Researcher: How does a nanobody hold a surface where charged side chains lie among hydrophobic ones, and every buried polar group must trade water for a new partner? The target is the tRNA threonylcarbamoyladenosine biosynthesis protein TsaE from the Parcubacteria group.

Target: MVIDSSGTLDTSRTAHDLAKTIIEKPLKNRAVVVALEGELGAGKTTFVQAFAKTLGVQETLTSPTFVILKHYTLHATRYANLVHIDAYRLKDHIELEKLGIKNLVANPCNIILIEWADRVREILPEDTIYIQMDHIDEKTRKISINQL

Starting nanobody: EVQLVESGGGLVQAGGSLRLFCAASGFTLRGYSVAWLRQAPGKRREWVAYITPFGTPLYADSVRDRFTISRDNAKNTVSLQMNSLKPEDTAIYFCAASNWIVVGEGLYEGLFDHWGQGTQVTVSS

Predicted structure:
Amino acid sequence: MVIDSSGTLDTSRTAHDLAKTIIEKPLKNRAVVVALEGELGAGKTTFVQAFAKTLGVQETLTSPTFVILKHYTLHATRYANLVHIDAYRLKDHIELEKLGIKNLVANPCNIILIEWADRVREILPEDTIYIQMDHIDEKTRKISINQL
Amino acid sequence: EVQLVESGGGLVQAGGSLRLFCAASGFTLRGYSVAWLRQAPGKRREWVAYITPFGTPLYADSVRDRFTISRDNAKNTVSLQMNSLKPEDTAIYFCAASNWIVVGEGLYEGLFDHWGQGTQVTVSS
Repeated sequence: MVIDSSGTLDTSRTAHDLAKTIIEKPLKNRAVVVALEGELGAGKTTFVQAFAKTLGVQETLTSPTFVILKHYTLHATRYANLVHIDAYRLKDHIELEKLGIKNLVANPCNIILIEWADRVREILPEDTIYIQMDHIDEKTRKISINQL
Repeated sequence: EVQLVESGGGLVQAGGSLRLFCAASGFTLRGYSVAWLRQAPGKRREWVAYITPFGTPLYADSVRDRFTISRDNAKNTVSLQMNSLKPEDTAIYFCAASNWIVVGEGLYEGLFDHWGQGTQVTVSS
């Protein structure tokens, strides 16, 4: 049964809600890691852009596929940085370790957003927020968020 | 054992109010989307209200502005406040939970892994 609603949920609203939840909580002793997994075309780019916009990033985020990692300074929250990682081109977690992921995770003022995180899952903290994004049909998607 | 149990149903006069509760045992509702659905005699089951893990509610047009869904993760419950009840609200009401948030065209029953047995709501004219 498919029922249209008065407040249609979309990927951007879900990303907004997650970002608000993160910034409204007290800082932990290490970074908040958000890992996006799922099929191509499942809405990961839309999620990333809405998530970053909610955090106050003014430029449009593009996946940092060829540079793997980009930093964005945050001004309106308790967090100082959004670190955007695209693991699509990585063979395994060793390449991410060479980029200093452990130091990034150790900094409680960081929010780290990793696309294609299934490729590097072995090195992510146990409290990583995992987001699975998949299709149901051409107009309908599903999003699962663990570790809330 | 994993269960959802509905309560709070009963007989009420038109214009009245009821509050339904959905309690989870054997698992935590934190992180789950929860829906209330209803089935009137001889009709297909239809969704009524839905709440994301973040507390964002959605309502079917037929109940908008009359029903309020809310969640209390500390008590492991979801509730449905039903105001201004009409005879056409008479149905068995079910709660259902899913790990998935559905975006786009709406909800369908195939995504819900856990279902309650239902509670009867009867609205007399």

Modeller: Every structure and effect here is predicted, and none comes from measurement. Numbering runs sequentially along each chain, without an antibody scheme. The starting nanobody has no reliable placement on the target, so its contacts are unknown.

Researcher: Give a verdict on Y59R in CDR2: tighter, looser or the same binding?

Modeller: About the same, as predicted. The placement remains uncertain, and the starting design stays.

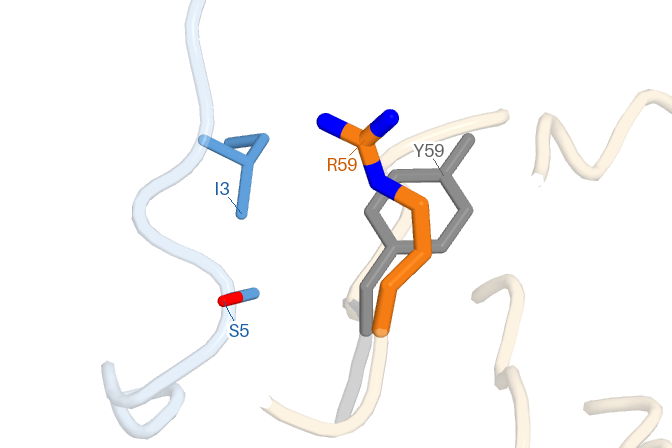
Y59R, with the old side chain gray, the new one orange, and target Ile3 and Ser5 blue. Throughout, dashed lines are the polar contacts of just the one model drawn; some don't hold up in repeat predictions, and the text doesn't count them.

Researcher: Y108F removes a hydroxyl in CDR3. Is this variant worse at binding than the start?

Modeller: Yes, it is predicted to be worse and is dropped. There is no dependable structure to explain why.

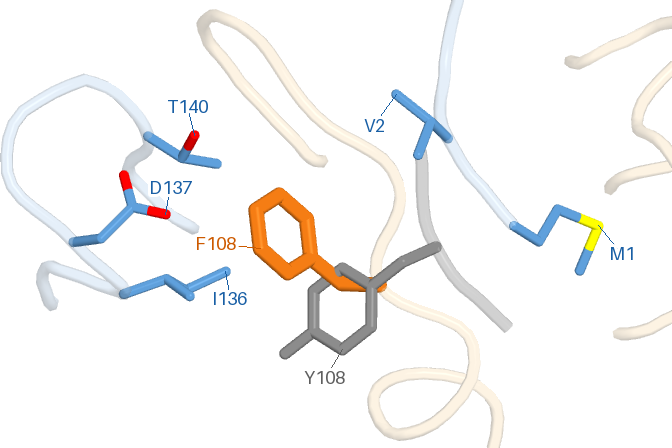
Y108F with target Ile136, Asp137 and Thr140.

Researcher: Predict the effect of W100F+Y108R, both in CDR3, on complex formation.

Modeller: It is predicted to be strongly favoured, making this the best design so far. The nanobody now has a defined placement: its Phe100 rests against target strand residues Lys142 and Ser144, and its Arg108 forms a salt bridge with target Asp137. A smaller ring and a complementary charge may both help, but their effects cannot be separated.

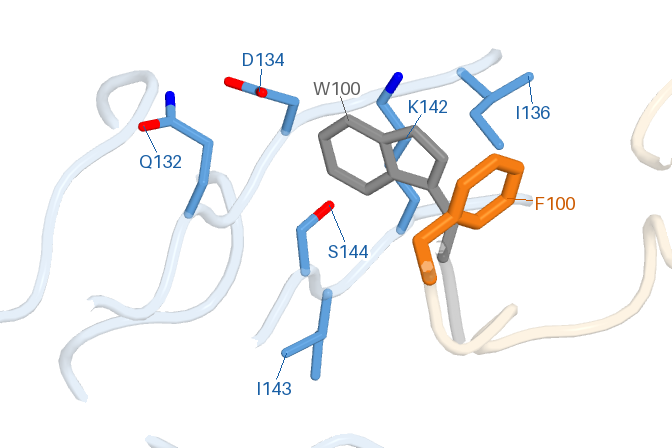
W100F with target Ile136, Lys142 and Ser144.

Researcher: In that design, CDR3 Glu105 touches target Thr8 and makes a salt bridge and a backbone hydrogen bond with target Lys139. Does E105P weaken or strengthen binding?

Modeller: It strengthens predicted binding and is carried forward. Pro105 lies against target Lys139, without either polar link. Proline may stiffen the loop in a useful shape, outweighing those losses.

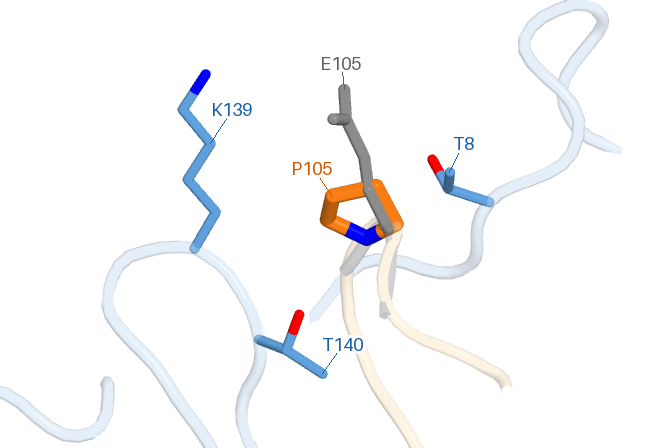
E105P with target Thr8, Lys139 and Thr140.

Researcher: CDR2 Pro57 has no lasting target contact, while CDR3 Val102 grazes target Leu9, Thr140 and Arg141. Could P57L+V102P cost the binder some grip?

Modeller: Yes, the modelled grip loosens greatly, the placement becomes uncertain, and both mutations are dropped. Proline at 102 could distort the neighbouring backbone that pairs with the target, though losing Pro57 might also matter.

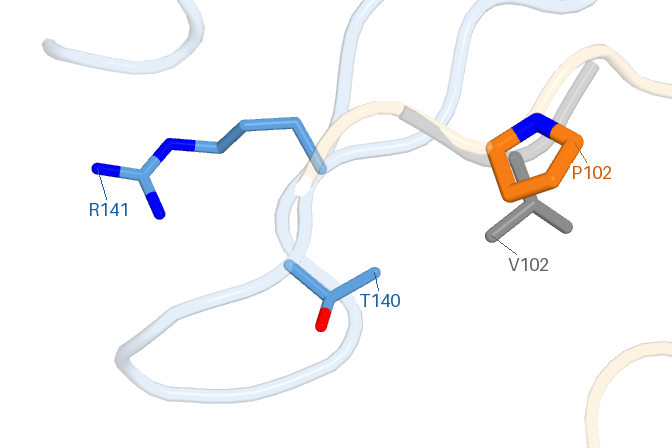
V102P with target Thr140 and Arg141.

Researcher: CDR2 Gly55 makes no persistent contact. Is G55F favourable or unfavourable for binding?

Modeller: Neither; it is predicted to be neutral, so glycine stays. Phe55 finds no stable partner, and a new contact between binder Tyr59 and target Asp4 brings no evident gain.

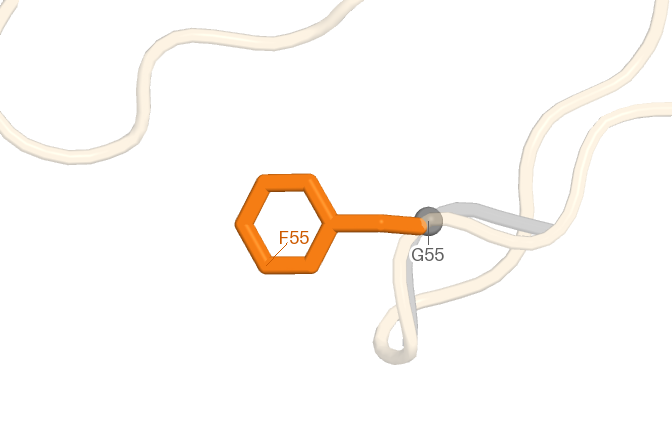
G55F, with no target residue close enough to draw.

Researcher: CDR2 Phe54 nestles against target Asp17, Leu18, Thr21, Ile145 and Leu148. CDR3 Val103 meets target Asp10, Thr11, Arg141 and Ile143, pairing backbones with Arg141. Is binding tighter, looser or the same with F54W+V103L?

Modeller: Far looser in the prediction, so neither is kept. No reliable placement survives. Both mutations enlarge well-surrounded side chains, which suggests crowding, but either could be responsible.

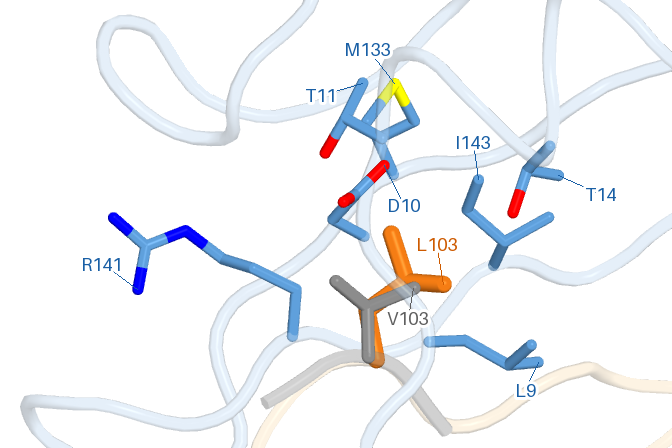
V103L with target Asp10, Thr11, Arg141 and Ile143.

Researcher: V102Q changes the valine that skims target Leu9, Thr140 and Arg141. Is this variant worse than the best design so far?

Modeller: Yes, its computed binding is far worse, and valine stays. Gln102 still brushes target Leu9 and Arg141, but binder Gly106 loses its backbone hydrogen bond to target Thr140, and binder Thr56 its packing against target Arg13. The longer, polar side chain may shift how the loops sit.

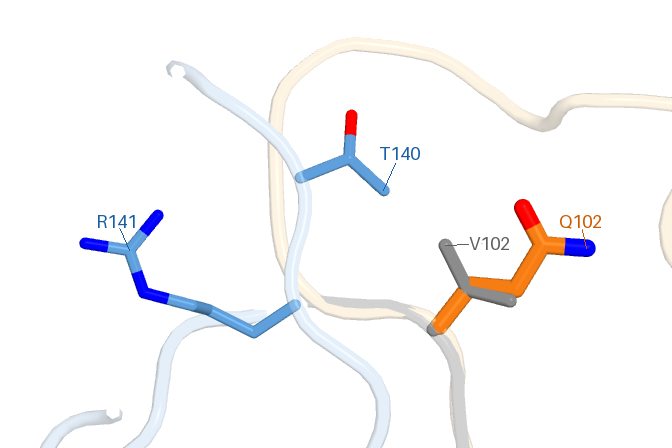
V102Q with target Thr140 and Arg141.

Researcher: In CDR3, Ser98 has no regular target contact and Asn99 just reaches target Ser144. What does S98N+N99M do to complex formation?

Modeller: Complex formation is predicted to be favoured, and both mutations join the best design so far. Asn98 still lacks a target partner and Met99 only brushes the same serine, so the contacts do not explain the gain.

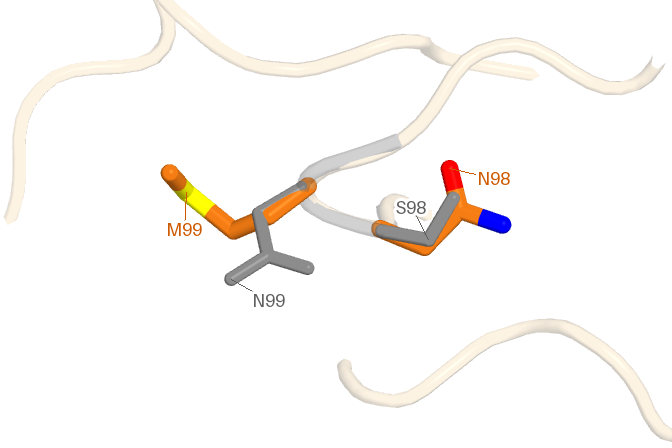
S98N+N99M, with no target residue close enough to draw.

Researcher: Binder Phe100 lies on target Lys142 and Ser144, and binder Arg108 pairs with target Asp137. Does restoring the starting residues with F100W+R108Y weaken or strengthen binding?

Modeller: It greatly weakens predicted binding and is dropped. Trp100 adds contact with target Ile136, but Tyr108 offers Asp137 a hydrogen bond in place of the salt bridge, and binder Gly106 loses its bond to target Thr140. Lost charge pairing, a bulkier ring or both could account for it.

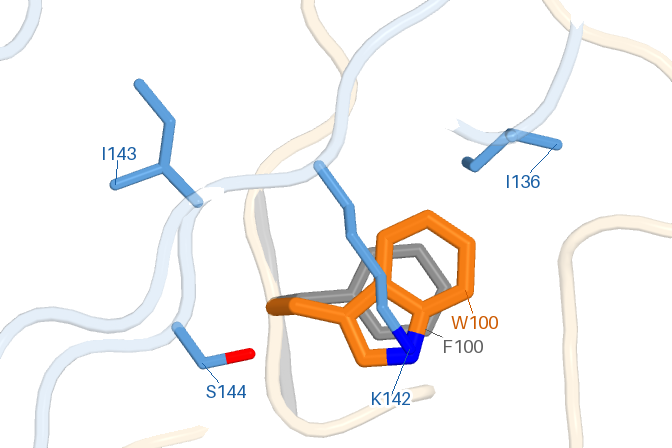
F100W with target Ile136, Lys142, Ile143 and Ser144.

Researcher: V102L keeps a hydrophobic residue where valine lightly touches target Leu9, Thr140 and Arg141. Could it cost some grip?

Modeller: Yes, the predicted grip loosens sharply, so valine remains. Leu102 also grazes target Ile136, but the bond from binder Gly106 to target Thr140 disappears again. Since glutamine and leucine both fare badly, valine's compact, beta-branched shape probably matters more than hydrophobicity alone.

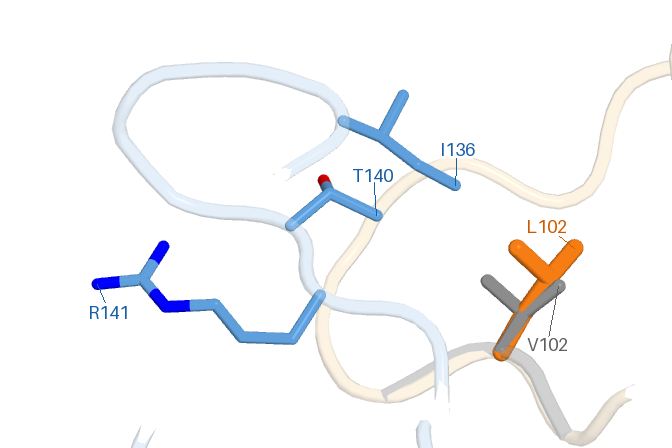
V102L with target Ile136, Thr140 and Arg141.

Researcher: CDR2 Pro53 sits against target Leu148, and CDR3 Leu111 against target Ile136. Is P53L+L111M favourable or unfavourable?

Modeller: Unfavourable for modelled binding, and it is set aside. Leu53 scarcely reaches Leu148, while Met111 keeps the Ile136 contact. Binder Pro105 gains contact with target Thr8 and a backbone hydrogen bond to target Thr140, as binder Gly106 loses its own. Either of the more flexible replacements might let the loops settle less well.

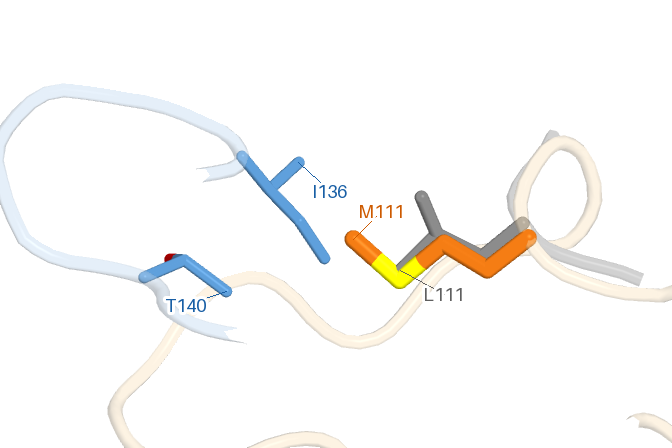
L111M with target Ile136 and Thr140.

Researcher: CDR2 Thr56 leans on Arg13 and hydrogen-bonds to Asp17 in the target helix. Binder Val103 contacts target Asp10, Arg141 and Ile143. What is the verdict on T56Q+V103I: tighter, looser or the same?

Modeller: Predicted to be looser, so neither stays. Both new residues reach target Leu9, and Ile103 preserves the backbone bond with Arg141, but Gln56 hydrogen-bonds to Arg13 instead of Asp17. That exchange, or the added bulk at 103, may be the cost.

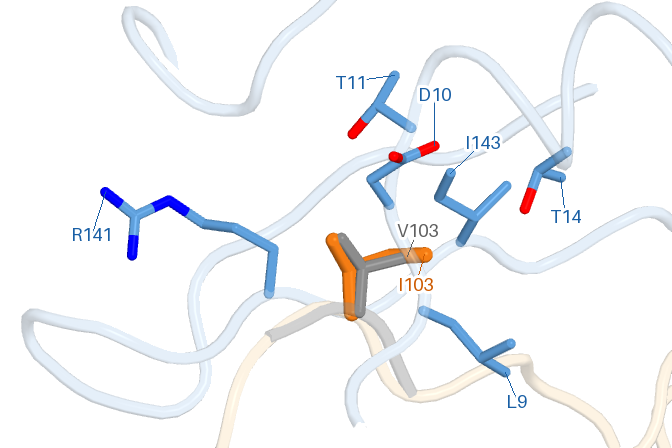
V103I with target Leu9, Asp10, Arg141 and Ile143.

Researcher: CDR2 Leu58 covers target loop residues Gly7 and Thr8. Is the L58Y variant worse at binding than the best design so far?

Modeller: Yes, it is expected to be worse, and leucine stays. Tyr58 keeps those contacts and adds target Leu9, but its rigid ring and hydroxyl may suit this loop less well.

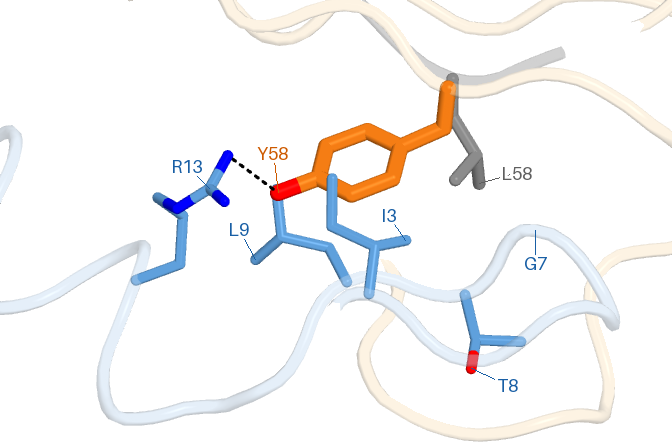
L58Y with target Gly7, Thr8 and Leu9.

Researcher: CDR1 Arg30 lies against target Leu148 and hydrogen-bonds to its backbone, but sits near the like charge of target Lys25. CDR3 Ile101 pairs backbones with target Ile143. How does R30F+I101A affect complex formation?

Modeller: It is predicted to be strongly disfavoured, and the pair is dropped. The placement is no longer trustworthy. Phenylalanine removes the possible repulsion but cannot make arginine's hydrogen bond, while alanine may support an extended backbone less well than isoleucine. Neither can be blamed alone.

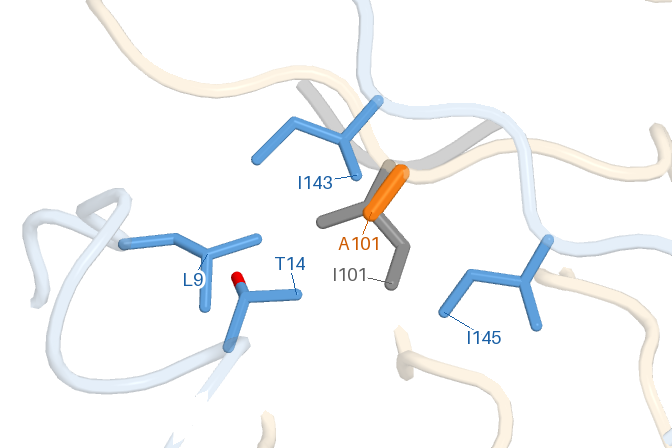
I101A with target Leu9, Thr14, Ile143 and Ile145.

Researcher: Which design is best overall?

Modeller: The one carrying S98N+N99M+W100F+E105P+Y108R. It has a confidently modelled interface and far better predicted binding than the start.

Its sequence: EVQLVESGGGLVQAGGSLRLFCAASGFTLRGYSVAWLRQAPGKRREWVAYITPFGTPLYADSVRDRFTISRDNAKNTVSLQMNSLKPEDTAIYFCAANMFIVVGPGLREGLFDHWGQGTQVTVSS

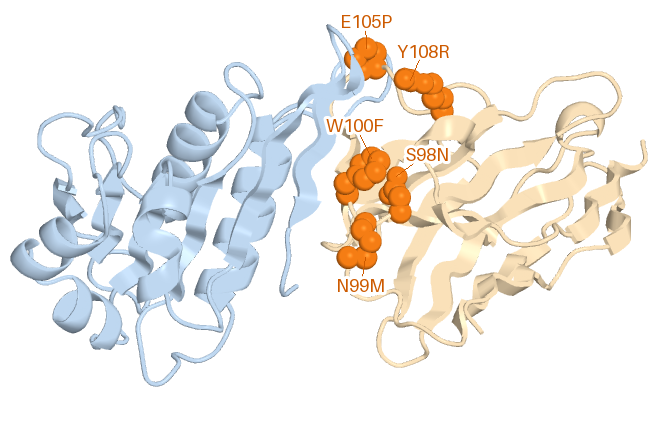
The final complex, with the target pale blue, the binder pale orange and side chains that differ from the start as orange spheres.

Researcher: What does this target want from a binder?

Modeller: The predictions favour a CDR3 whose backbone hydrogen-bonds to the target: binder Ile101, Val103, Gly104 and Gly106 to target Ile143, Arg141, Leu9 and Thr140, respectively. Within that loop they prefer compact valine at 102, rigid proline at 105, and the combination of a modest aromatic ring at 100 with a positive charge at 108 facing target Asp137. Binder Asn98 and Met99 help as a pair, for reasons that remain unclear.

In CDR2, the favoured design sets aromatic Phe54 between the target's helix and strand, short polar Thr56 beside target Asp17, and aliphatic Leu58 on the target loop. Binder Arg30 and Pro53 meet target Leu148, and binder Leu111 covers target Ile136.

The predictions argue against longer side chains at 102, tyrosine at 58, and enlarging 103 together with 54 or 56. Added contacts often accompany poorer predicted binding here, so they favour preserving the fit and the backbone hydrogen bonds over adding bulk.